The target is the large ribosomal subunit protein bL9 from an unclassified Candidatus Omnitrophota.

Target sequence: MEIILLKAVERLGAEGTVVRVKPGFARNYLIPRGLATAASPDALREVETRKRHAERKVARQREQVEQLKRKVESRSLTLKLHLGESDKAFGSVTAHEIAETLKQEGLPVEKHQIVLDEPIKALGIYEVPIKLPAEVTATLKLWVVKA

Starting binder, our first template: SNIEVYEFKNSKIIREGNNLEIRKKGELDEEGKKDIWEAIEKIRELLDIKVKKIILKDQDDERIYRFEMEAEDKNGPKRYTLIFRLEQ

Structure prediction before any mutation:
């Protein structure tokens, strides 16, 4: 006899789980105590529908994060740094500027997601880690050139 | 002195101690930037290092770029001189 658990039951499963048990156990113990209900065709279909929707949602979120990672890693950004006298930087490239440039290119990355220990004050080539959801990290390839 | 040369499709890497040179045909356009990133990846593999940053120190027109590369291996911080030379 298939039943849907209304509360977590040790050794059977968590709330909302469909389990197969002996009919006497269901009718004489689980159902009278409000621990389960009979798994009618409609109830079974509803549980399966909810499970499938939850699984699709997780998969969609994971795919979205992986797509963003691929987009970030498929490009190389070029940012300009103004140099003053003696080739000292007049300003710096900050996480804010990187985030704004990425946003302008359709990549929704916030300033706090950009791992930058200190503002960039030298021309060169940088790999900047970007924190994405689900503990995924993308590596942004960055050229800092003279303005 | 001990000079190591690694050749691949469109470029080669020449190493003498902590001095590295990448020679590549063509220009520093979008394709050239990809080739540089690939060469840096090859260097990571060859030296078994983590690259921290590559700072431009000097440039001789648009064909020779002199960088200082700050990296780390199993023995701690390492510093390399990296010359990138575009050839025609």
């Amino acid at each position: 006899m298939e039943i849907i658990l209304l509360k977590a039951v040790e050794r059977l499963g968590a709330e909302g789980t469909v389990v197969r048990v002996k009919p006497g156990f269901a009718r004489n113990y689980l159902i009278p105590r409000g621990l389960a209900t009979a798994a009618s065709p409609d109830a079974l279909r509803e549980v399966e529908t909810r499970k499938r929707h939850a699984e699709r949602k997780v998969a969609r979120q994971r795919e979205q994060v992986e797509q963003l990672k691929r987009k970030v890693e498929s490009r190389s950004l070029t940012l300009k740094l103004h140099l003053g006298e003696s080739d000292k930087a007049f300003g710096s490239v900050t996480a804010h500027e990187i985030a704004e440039t990425l946003k302008q290119e359709g990549l929704p990355v916030e300033k706090h997601q950009i791992v930058l220990d200190e503002p960039i004050k030298a021309l060169g080539i940088y790999e900047v880690p970007i924190k994405l959801p689900a503990e995924v990290t993308a590596t942004l390839k960055l050229w800092v050139v003279k303005a | 002195s001990n000079i190591e040369v690694y050749e691949f499709k469109n470029s080669k890497i020449i190493r003498e101690g902590n001095n590295l040179e990448i020679r590549k045909k063509g220009e520093l356009d979008e394709e050239g930037k990809k080739d540089i990133w690939e060469a840096i990846e090859k260097i990571r593999e060859l030296l078994d290092i983590k690259v921290k940053k590559i700072i431009l120190k000097d440039q001789d027109d648009e064909r020779i770029y002199r960088f200082e590369m700050e990296a780390e291996d199993k023995n701690g911080p390492k510093r390399y001189t990296l010359i990138f030379r575009l050839e025609q």

Every structure and every effect described here comes from computer models, and none has been checked at the bench.

## Design 1: K53L and L56S

Both replacements sit on the binder's strand 4. In the template, K53 rests against the target's Y126. L56 does two jobs at L123: its backbone pairs with the target's backbone, and its side chain lies against the leucine.

With K53L and L56S in place, binding is predicted to fall, so the template stays. The model doesn't settle on a placement we can trust, so there are no new contacts to read. One likely factor is that serine, small and polar, offers L123 much less greasy surface than leucine. The pair was tested together, though, so the blame can't be assigned.

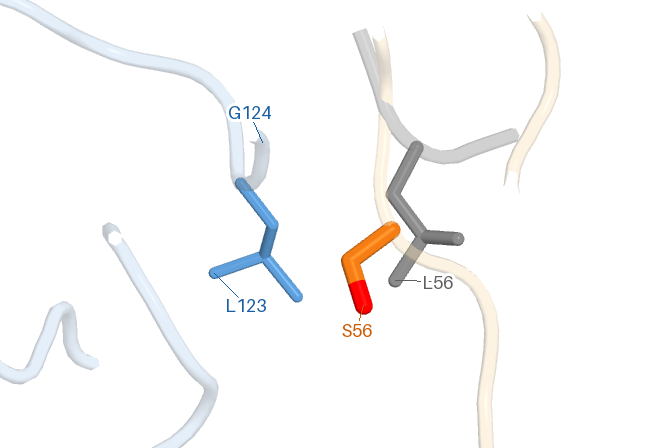
Close-up of L56S, with the old side chain in gray, the new one in orange, and the target's L123 and G124 in blue. These views use one predicted model apiece and draw its polar contacts as dashes; the discussion ignores those that don't recur across predictions.

## Design 2: W37E and K53Y

W37 is on helix 1, where its broad ring covers the target's I125, E127 and K141. K53 is the strand 4 lysine we just met, next to Y126.

Benchmarked against the template, the W37E and K53Y variant is predicted to rank about equally for binding. The template is kept. E37 now hydrogen-bonds to S76 and W143 and still touches K141, while Y53 keeps the contact with Y126. Perhaps the acid's attraction to the positive K141 helps repay the lost ring contacts.

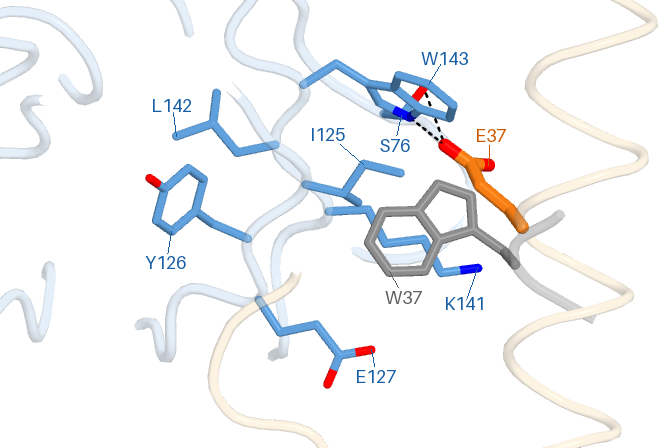
Close-up of W37E, with the target's S76, I125, Y126, E127, K141, L142 and W143.

## Design 3: K33P and I40V

Both positions are on helix 1. K33 hydrogen-bonds to the target's T78 and lies along W143. I40, one turn beyond W37, only grazes I125.

The K33P and I40V variant is thought to leave this binder less able to bind the target, and the template holds. Again the modelled placement is too uncertain to interpret. Proline is a probable culprit, since it fits poorly inside a helix and has no amine to replace lysine's. I40V is a much milder change, but it wasn't tested alone.

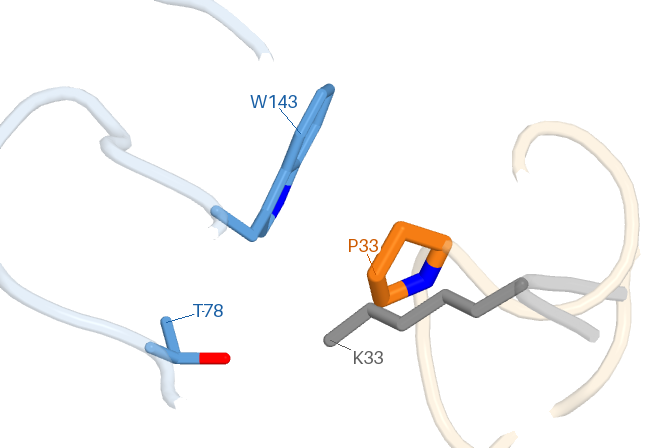
Close-up of K33P, with the target's T78 and W143.

## Design 4: K34L and W37F

We stay on helix 1. K34 has no lasting contact with the target, and W37 still covers I125, E127 and K141.

Against the template, the K34L and W37F variant wins on predicted affinity, and by a wide margin. It becomes the new template. L34 now lies against S74, R75 and S76. F37 keeps all the tryptophan's contacts and adds L142 and W143. Nearby, K33's backbone gains a hydrogen bond to W143, and I36 reaches I125. A reasonable inference is that two greasy side chains suit this surface, with the smaller phenylalanine ring settling in more closely. How much each contributes is unknown.

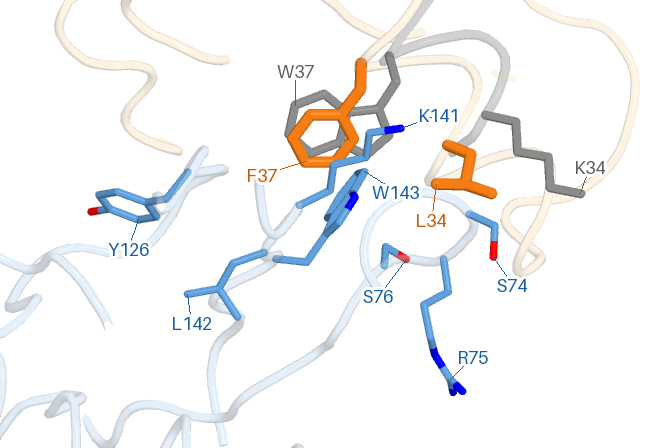
Close-up of W37F and K34L, with the target's S74, R75, S76, Y126, K141, L142 and W143.

## Design 5: E30L and R44G

These replacements lie towards opposite ends of helix 1. E30 only brushes S76. R44 forms a salt bridge with the target's E127.

With E30L and R44G in place, binding is predicted to fall sharply, so the template is unchanged. L30 does settle against S76, but G44 touches nothing reliably, and K33's backbone loses its hydrogen bond to W143. The missing salt bridge is the likeliest cost, as glycine has no side chain to answer E127's negative charge. Still, the two changes came together.

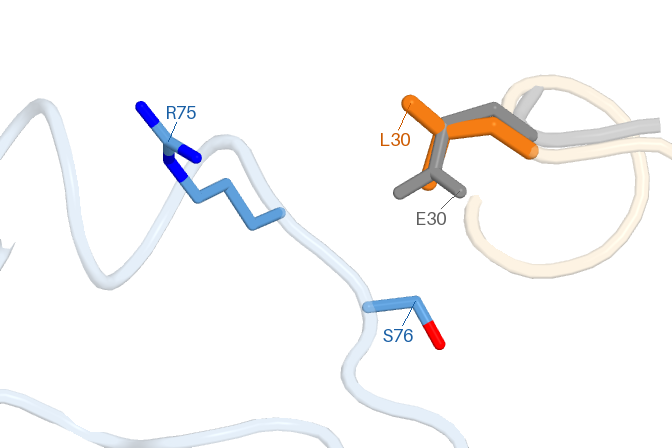
Close-up of E30L, with the target's R75 and S76.

## Design 6: L34M and F37R

Now both of the residues brought in by design 4 are replaced. L34 lies against S74, R75 and S76; F37 spans I125, E127, K141, L142 and W143.

Benchmarked against the template, the L34M and F37R variant is predicted to rank far lower for binding. The template stays. No dependable placement emerges, so the contacts can't tell us why. Arginine's positive charge is a plausible problem, because it would replace a greasy ring in a spot that includes the positive K141. Methionine is closer in character to leucine, but its own effect is unresolved.

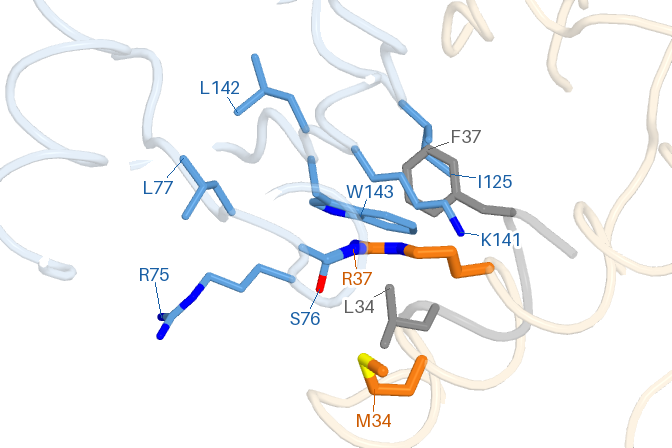
Close-up of F37R and L34M, with the target's R75, S76, L77, I125, K141, L142 and W143.

## Design 7: I40E and L56Y

In the current template, I40 on helix 1 sits firmly against I125. L56 on strand 4 keeps its backbone pairing and side-chain contact with L123.

The I40E and L56Y variant is thought to leave this binder far less able to bind the target, and the template carries on. The model gives no placement worth reading. Glutamate would put a charge where a greasy side chain had met isoleucine, which probably hurts. Tyrosine's share can't be separated out.

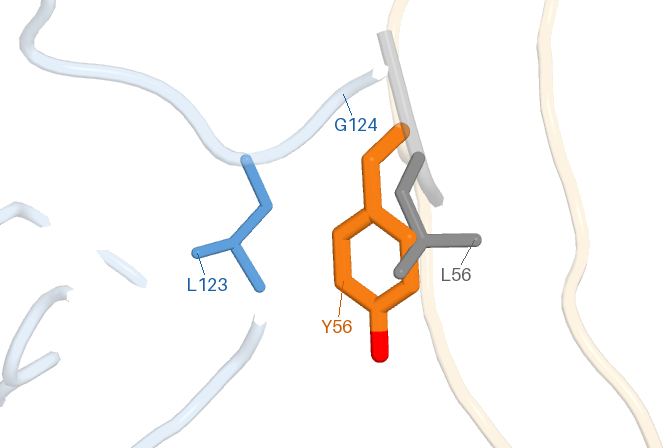
Close-up of L56Y, with the target's L123 and G124.

## Design 8: K33M and F37Q

K33 has three links to the target: a hydrogen bond to T78, a backbone hydrogen bond to W143, and contact along W143's side chain. F37 is the ring at the centre of helix 1's contacts.

Against the template, the K33M and F37Q variant loses heavily on predicted affinity. The template remains. Its placement is unreliable too. Both swaps give something up: methionine lacks lysine's charged amine, and glutamine trades an aromatic ring for a polar amide. Either could matter here.

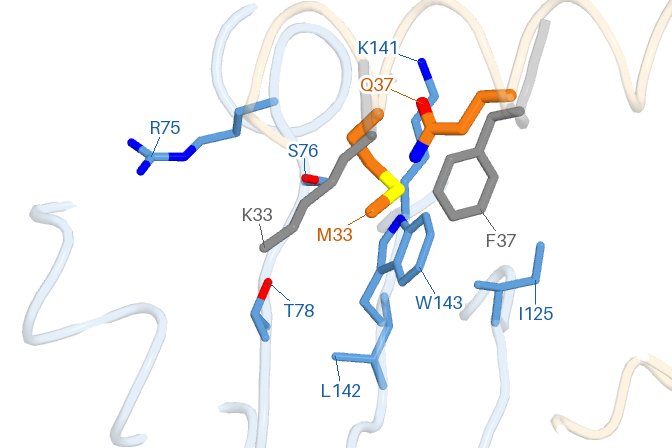
Close-up of F37Q and K33M, the variant laid onto the earlier design's pose, with the target's R75, S76, T78, I125, K141, L142 and W143.

## Design 9: E30Y and I55Y

E30 is the helix 1 glutamate that brushes S76. I55, on strand 4, rests against the target's A122.

With E30Y and I55Y in place, binding is predicted to fall, and the template is kept. Yet Y30 hydrogen-bonds to the backbone of S74 and lies against R75, Y55 still meets A122, and F67 gains W143. The one listed loss is I36's contact with I125. That's a thin explanation, so the contacts leave this result largely open.

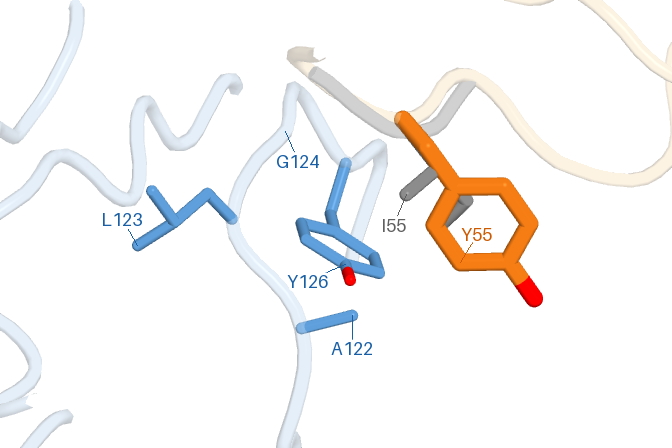
Close-up of I55Y, with the target's A122, L123, G124 and Y126.

## Design 10: L28R

Here is a single replacement. L28 sits in a loop ahead of helix 1, against the target's W143.

Benchmarked against the template, the L28R variant is predicted to rank about equally for binding. The template doesn't change. R28 makes no lasting contact, but L34 picks up K141, and F67 picks up G124 and W143. Those gains may offset the lost leucine contact.

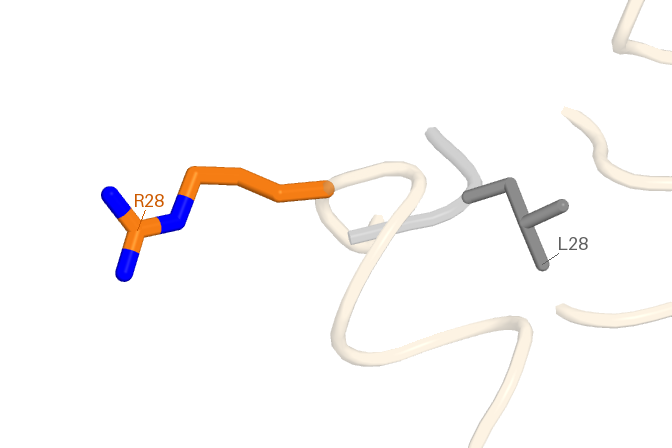
Close-up of L28R, the old binder laid onto the new pose, with no target residue close enough to be drawn.

## Design 11: R44K and F67K

R44 holds the salt bridge to E127 from helix 1. F67, on strand 5, lies against I125.

The R44K and F67K variant is thought to leave this binder less able to bind the target, so the template stays. K44 preserves the salt bridge, whereas K67 only skims I125. K53 and I55 gain Y126, but K33's backbone hydrogen bond to W143 disappears, along with I36's contact with I125 and F37's with E127. The more likely weak point is position 67, where a charged chain replaces an aromatic ring beside isoleucine.

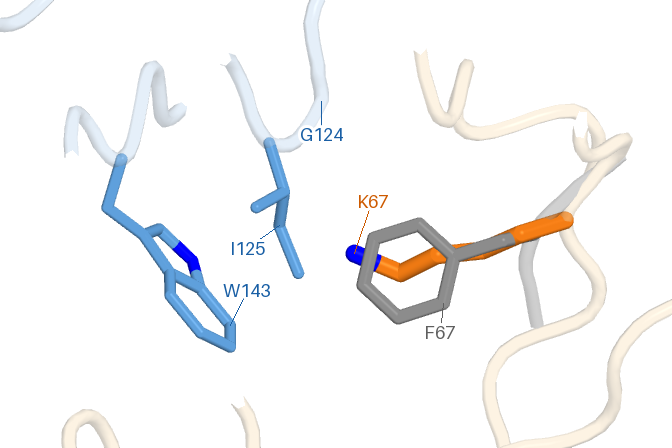
Close-up of F67K, with the target's G124, I125 and W143.

## Design 12: L56H

This one tests strand 4's L56 alone. It has both the backbone pairing with L123 and the side-chain contact.

Against the template, the L56H variant loses on predicted affinity. The template holds. H56 keeps both of those links, but K33's backbone hydrogen bond to W143 and I36's contact with I125 are gone. Histidine is more polar than leucine, so it's probably a poorer partner for L123 even while touching it.

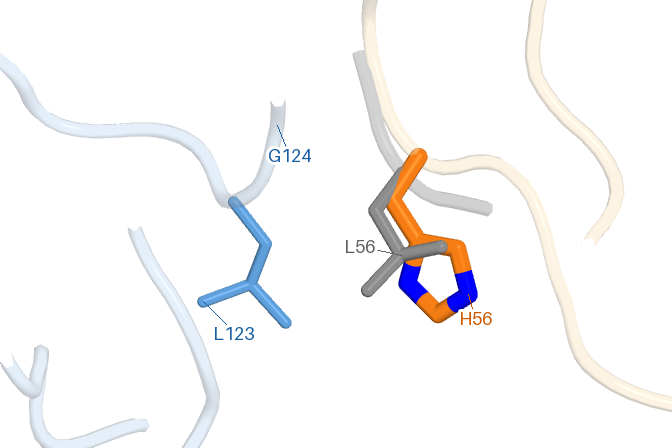
Close-up of L56H, with the target's L123 and G124.

## Design 13: I55Y and L56E

These are neighbours on strand 4: I55 against A122, and L56 against L123 with its backbone pairing.

With I55Y and L56E in place, binding is predicted to fall a long way, and the template survives. Both new residues keep the contacts of the old ones. Elsewhere, K33's backbone hydrogen bond to W143 is lost, L34 leaves S76, and I36 leaves I125. F37 gains S76 and F67 gains W143, while the binder's E41 ends up near E127, negative beside negative. Glutamate's charge against L123 is a likely part of the cost.

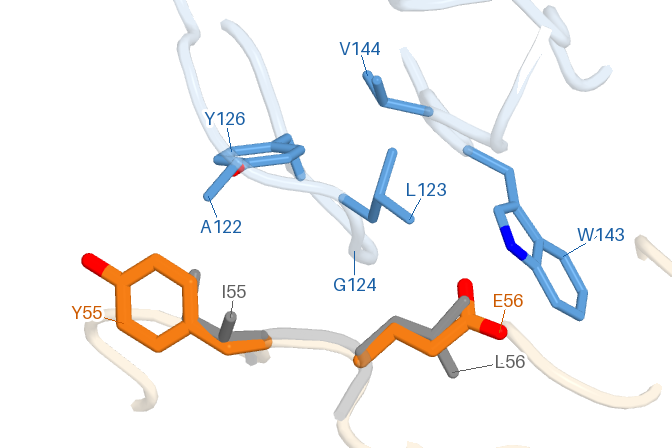
Close-up of L56E and I55Y, with the target's A122, L123, G124, Y126, W143 and V144.

## Design 14: L28K

Back to the loop, where L28 touches W143.

Benchmarked against the template, the L28K variant is predicted to rank lower for binding. The template is retained. K28 finds no lasting contact, and I55 loses A122, though F67 gains W143. Losing the leucine contact can't be the whole story, because L28R lost it too and came out level. The contacts don't settle the difference.

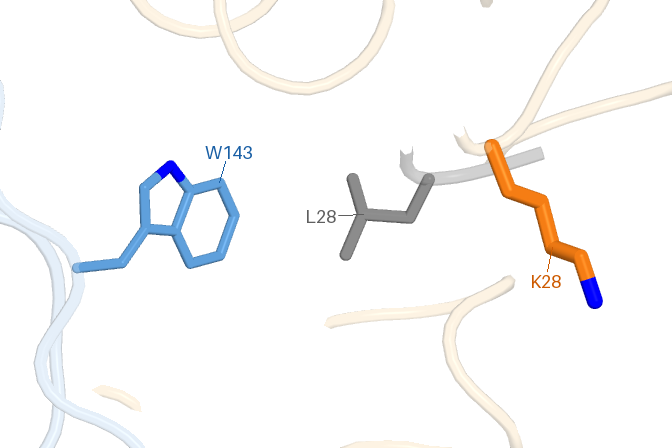
Close-up of L28K, with the target's W143.

## Design 15: E30Q

E30 returns, this time by itself. It's on helix 1, just brushing S76.

The E30Q variant is thought to leave this binder better able to bind the target, and it becomes the new template. Q30 lies against R75 and S76 and hydrogen-bonds to the backbone of S76. F67 also gains W143. The neutral amide probably suits this polar stretch better than the acid did.

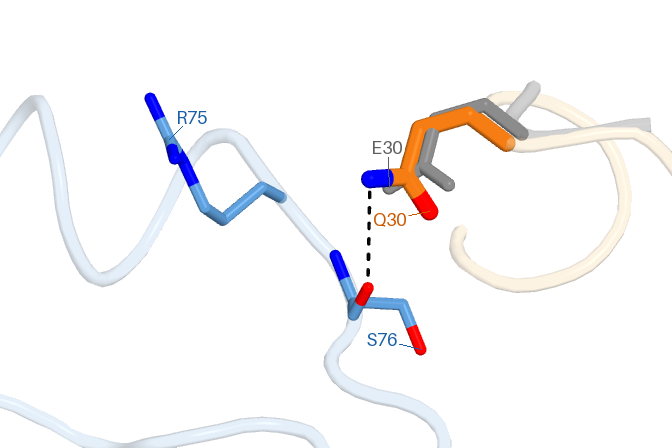
Close-up of E30Q, with the target's R75 and S76.

## Design 16: K33E and I54A

K33 still has its hydrogen bond to T78 and its two links to W143. I54, on strand 4, pairs backbone to backbone with I125 and also covers its side chain.

Against the template, the K33E and I54A variant loses badly on predicted affinity. The template stays. The whole pose shifts. E33 touches W143 and V145 but no longer bonds to T78, and A54 keeps only the backbone pairing. L28 loses W143, and Q30 loses R75 and its hydrogen bond to S76. New links form too: E41 with K141, K52 with E127, and K53 with Y126. They evidently don't compensate, perhaps because alanine is too small to cover I125.

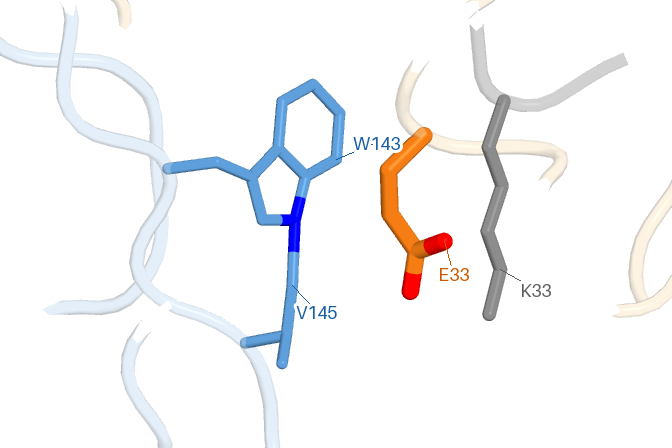
Close-up of K33E, the old binder laid onto the new pose, with the target's W143 and V145.

## Design 17: K33S and I54M

The same two positions, with the same starting contacts: K33 at T78 and W143, I54 at I125.

With K33S and I54M in place, binding is predicted to fall steeply, so the template is unchanged. M54 retains both the pairing and the side-chain contact with I125. S33 still touches W143, but both of K33's hydrogen bonds are missing. Q30 also leaves S76, F37 leaves W143, and I55 leaves A122. Serine's short side chain is the likelier weakness, though the pair doesn't prove it.

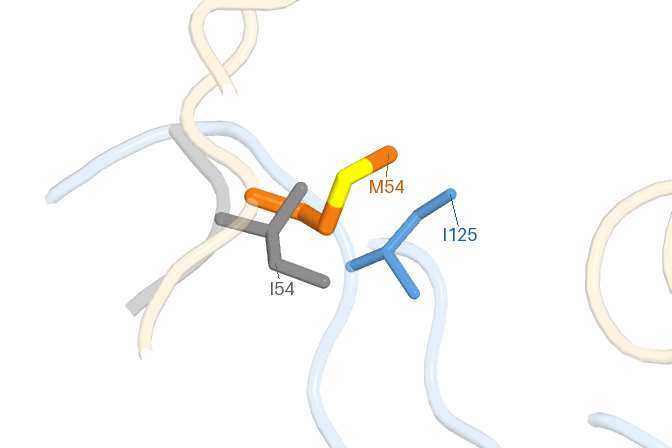
Close-up of I54M, with the target's I125.

## Design 18: I54V and Y65F

I54 pairs with I125 and covers it. Y65, on strand 5, lies against W143.

Benchmarked against the template, the I54V and Y65F variant is predicted to rank higher for binding, and it becomes the new template. V54 and F65 make the same listed contacts as the residues they replace, so the contacts don't explain the gain. Both swaps do keep the greasy character of their spots.

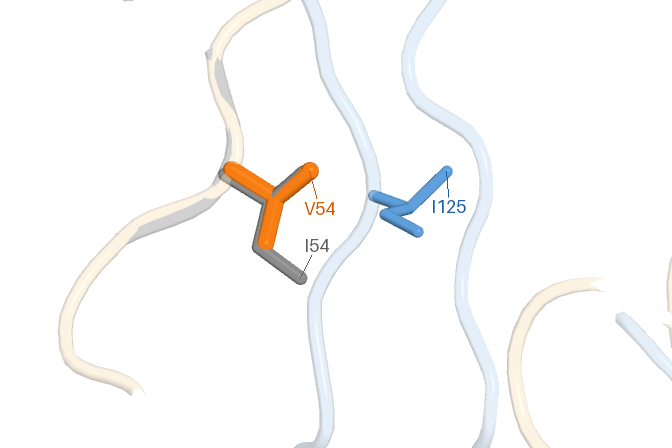
Close-up of I54V, with the target's I125.

## The best design

Design 18 is the overall best, predicted to bind far better than the starting binder. It carries E30Q, K34L, W37F, I54V and Y65F.

Final sequence: SNIEVYEFKNSKIIREGNNLEIRKKGELDQEGKLDIFEAIEKIRELLDIKVKKVILKDQDDERIFRFEMEAEDKNGPKRYTLIFRLEQ

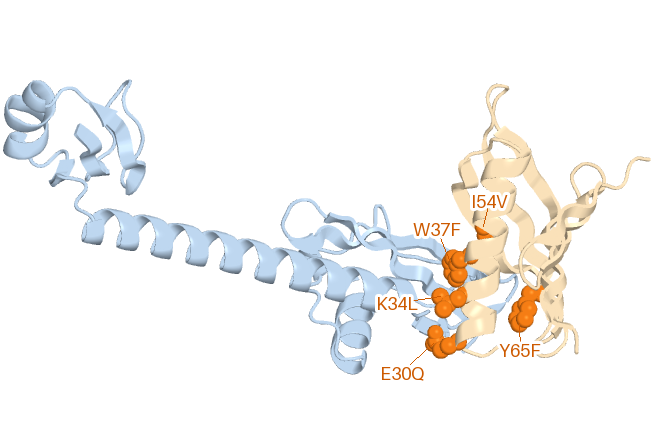
The whole final complex, with the target in pale blue, the binder in pale orange, and the side chains that differ from the start as orange spheres.

## What this target wants

The predictions favor a greasy helix face with polar contacts around it. Position 37 does best with phenylalanine, over I125 and W143. Arginine and glutamine there belonged to heavily losing pairs, although glutamate held level in the original template. Leucine at 34 and isoleucine at 40 fit the same pattern.

Keep lysine at 33: proline, methionine, glutamate and serine all came with losses, though always in pairs. Keep arginine at 44 for E127. Lysine can make that salt bridge, but its own effect is unknown. At 30, glutamine is the clearest choice, since it won alone.

On strand 4, put valine or isoleucine at 54, isoleucine at 55 and leucine at 56. Every replacement of L56 lost, including histidine by itself. On strand 5, aromatic rings at 65 and 67 suit W143 and I125. Positions 28 and 53 look more forgiving, but not of every change.

Above all, avoid putting charged or strongly polar side chains against L123, I125 and W143 without a partner for them. And don't judge by contacts alone: several predicted losers kept theirs.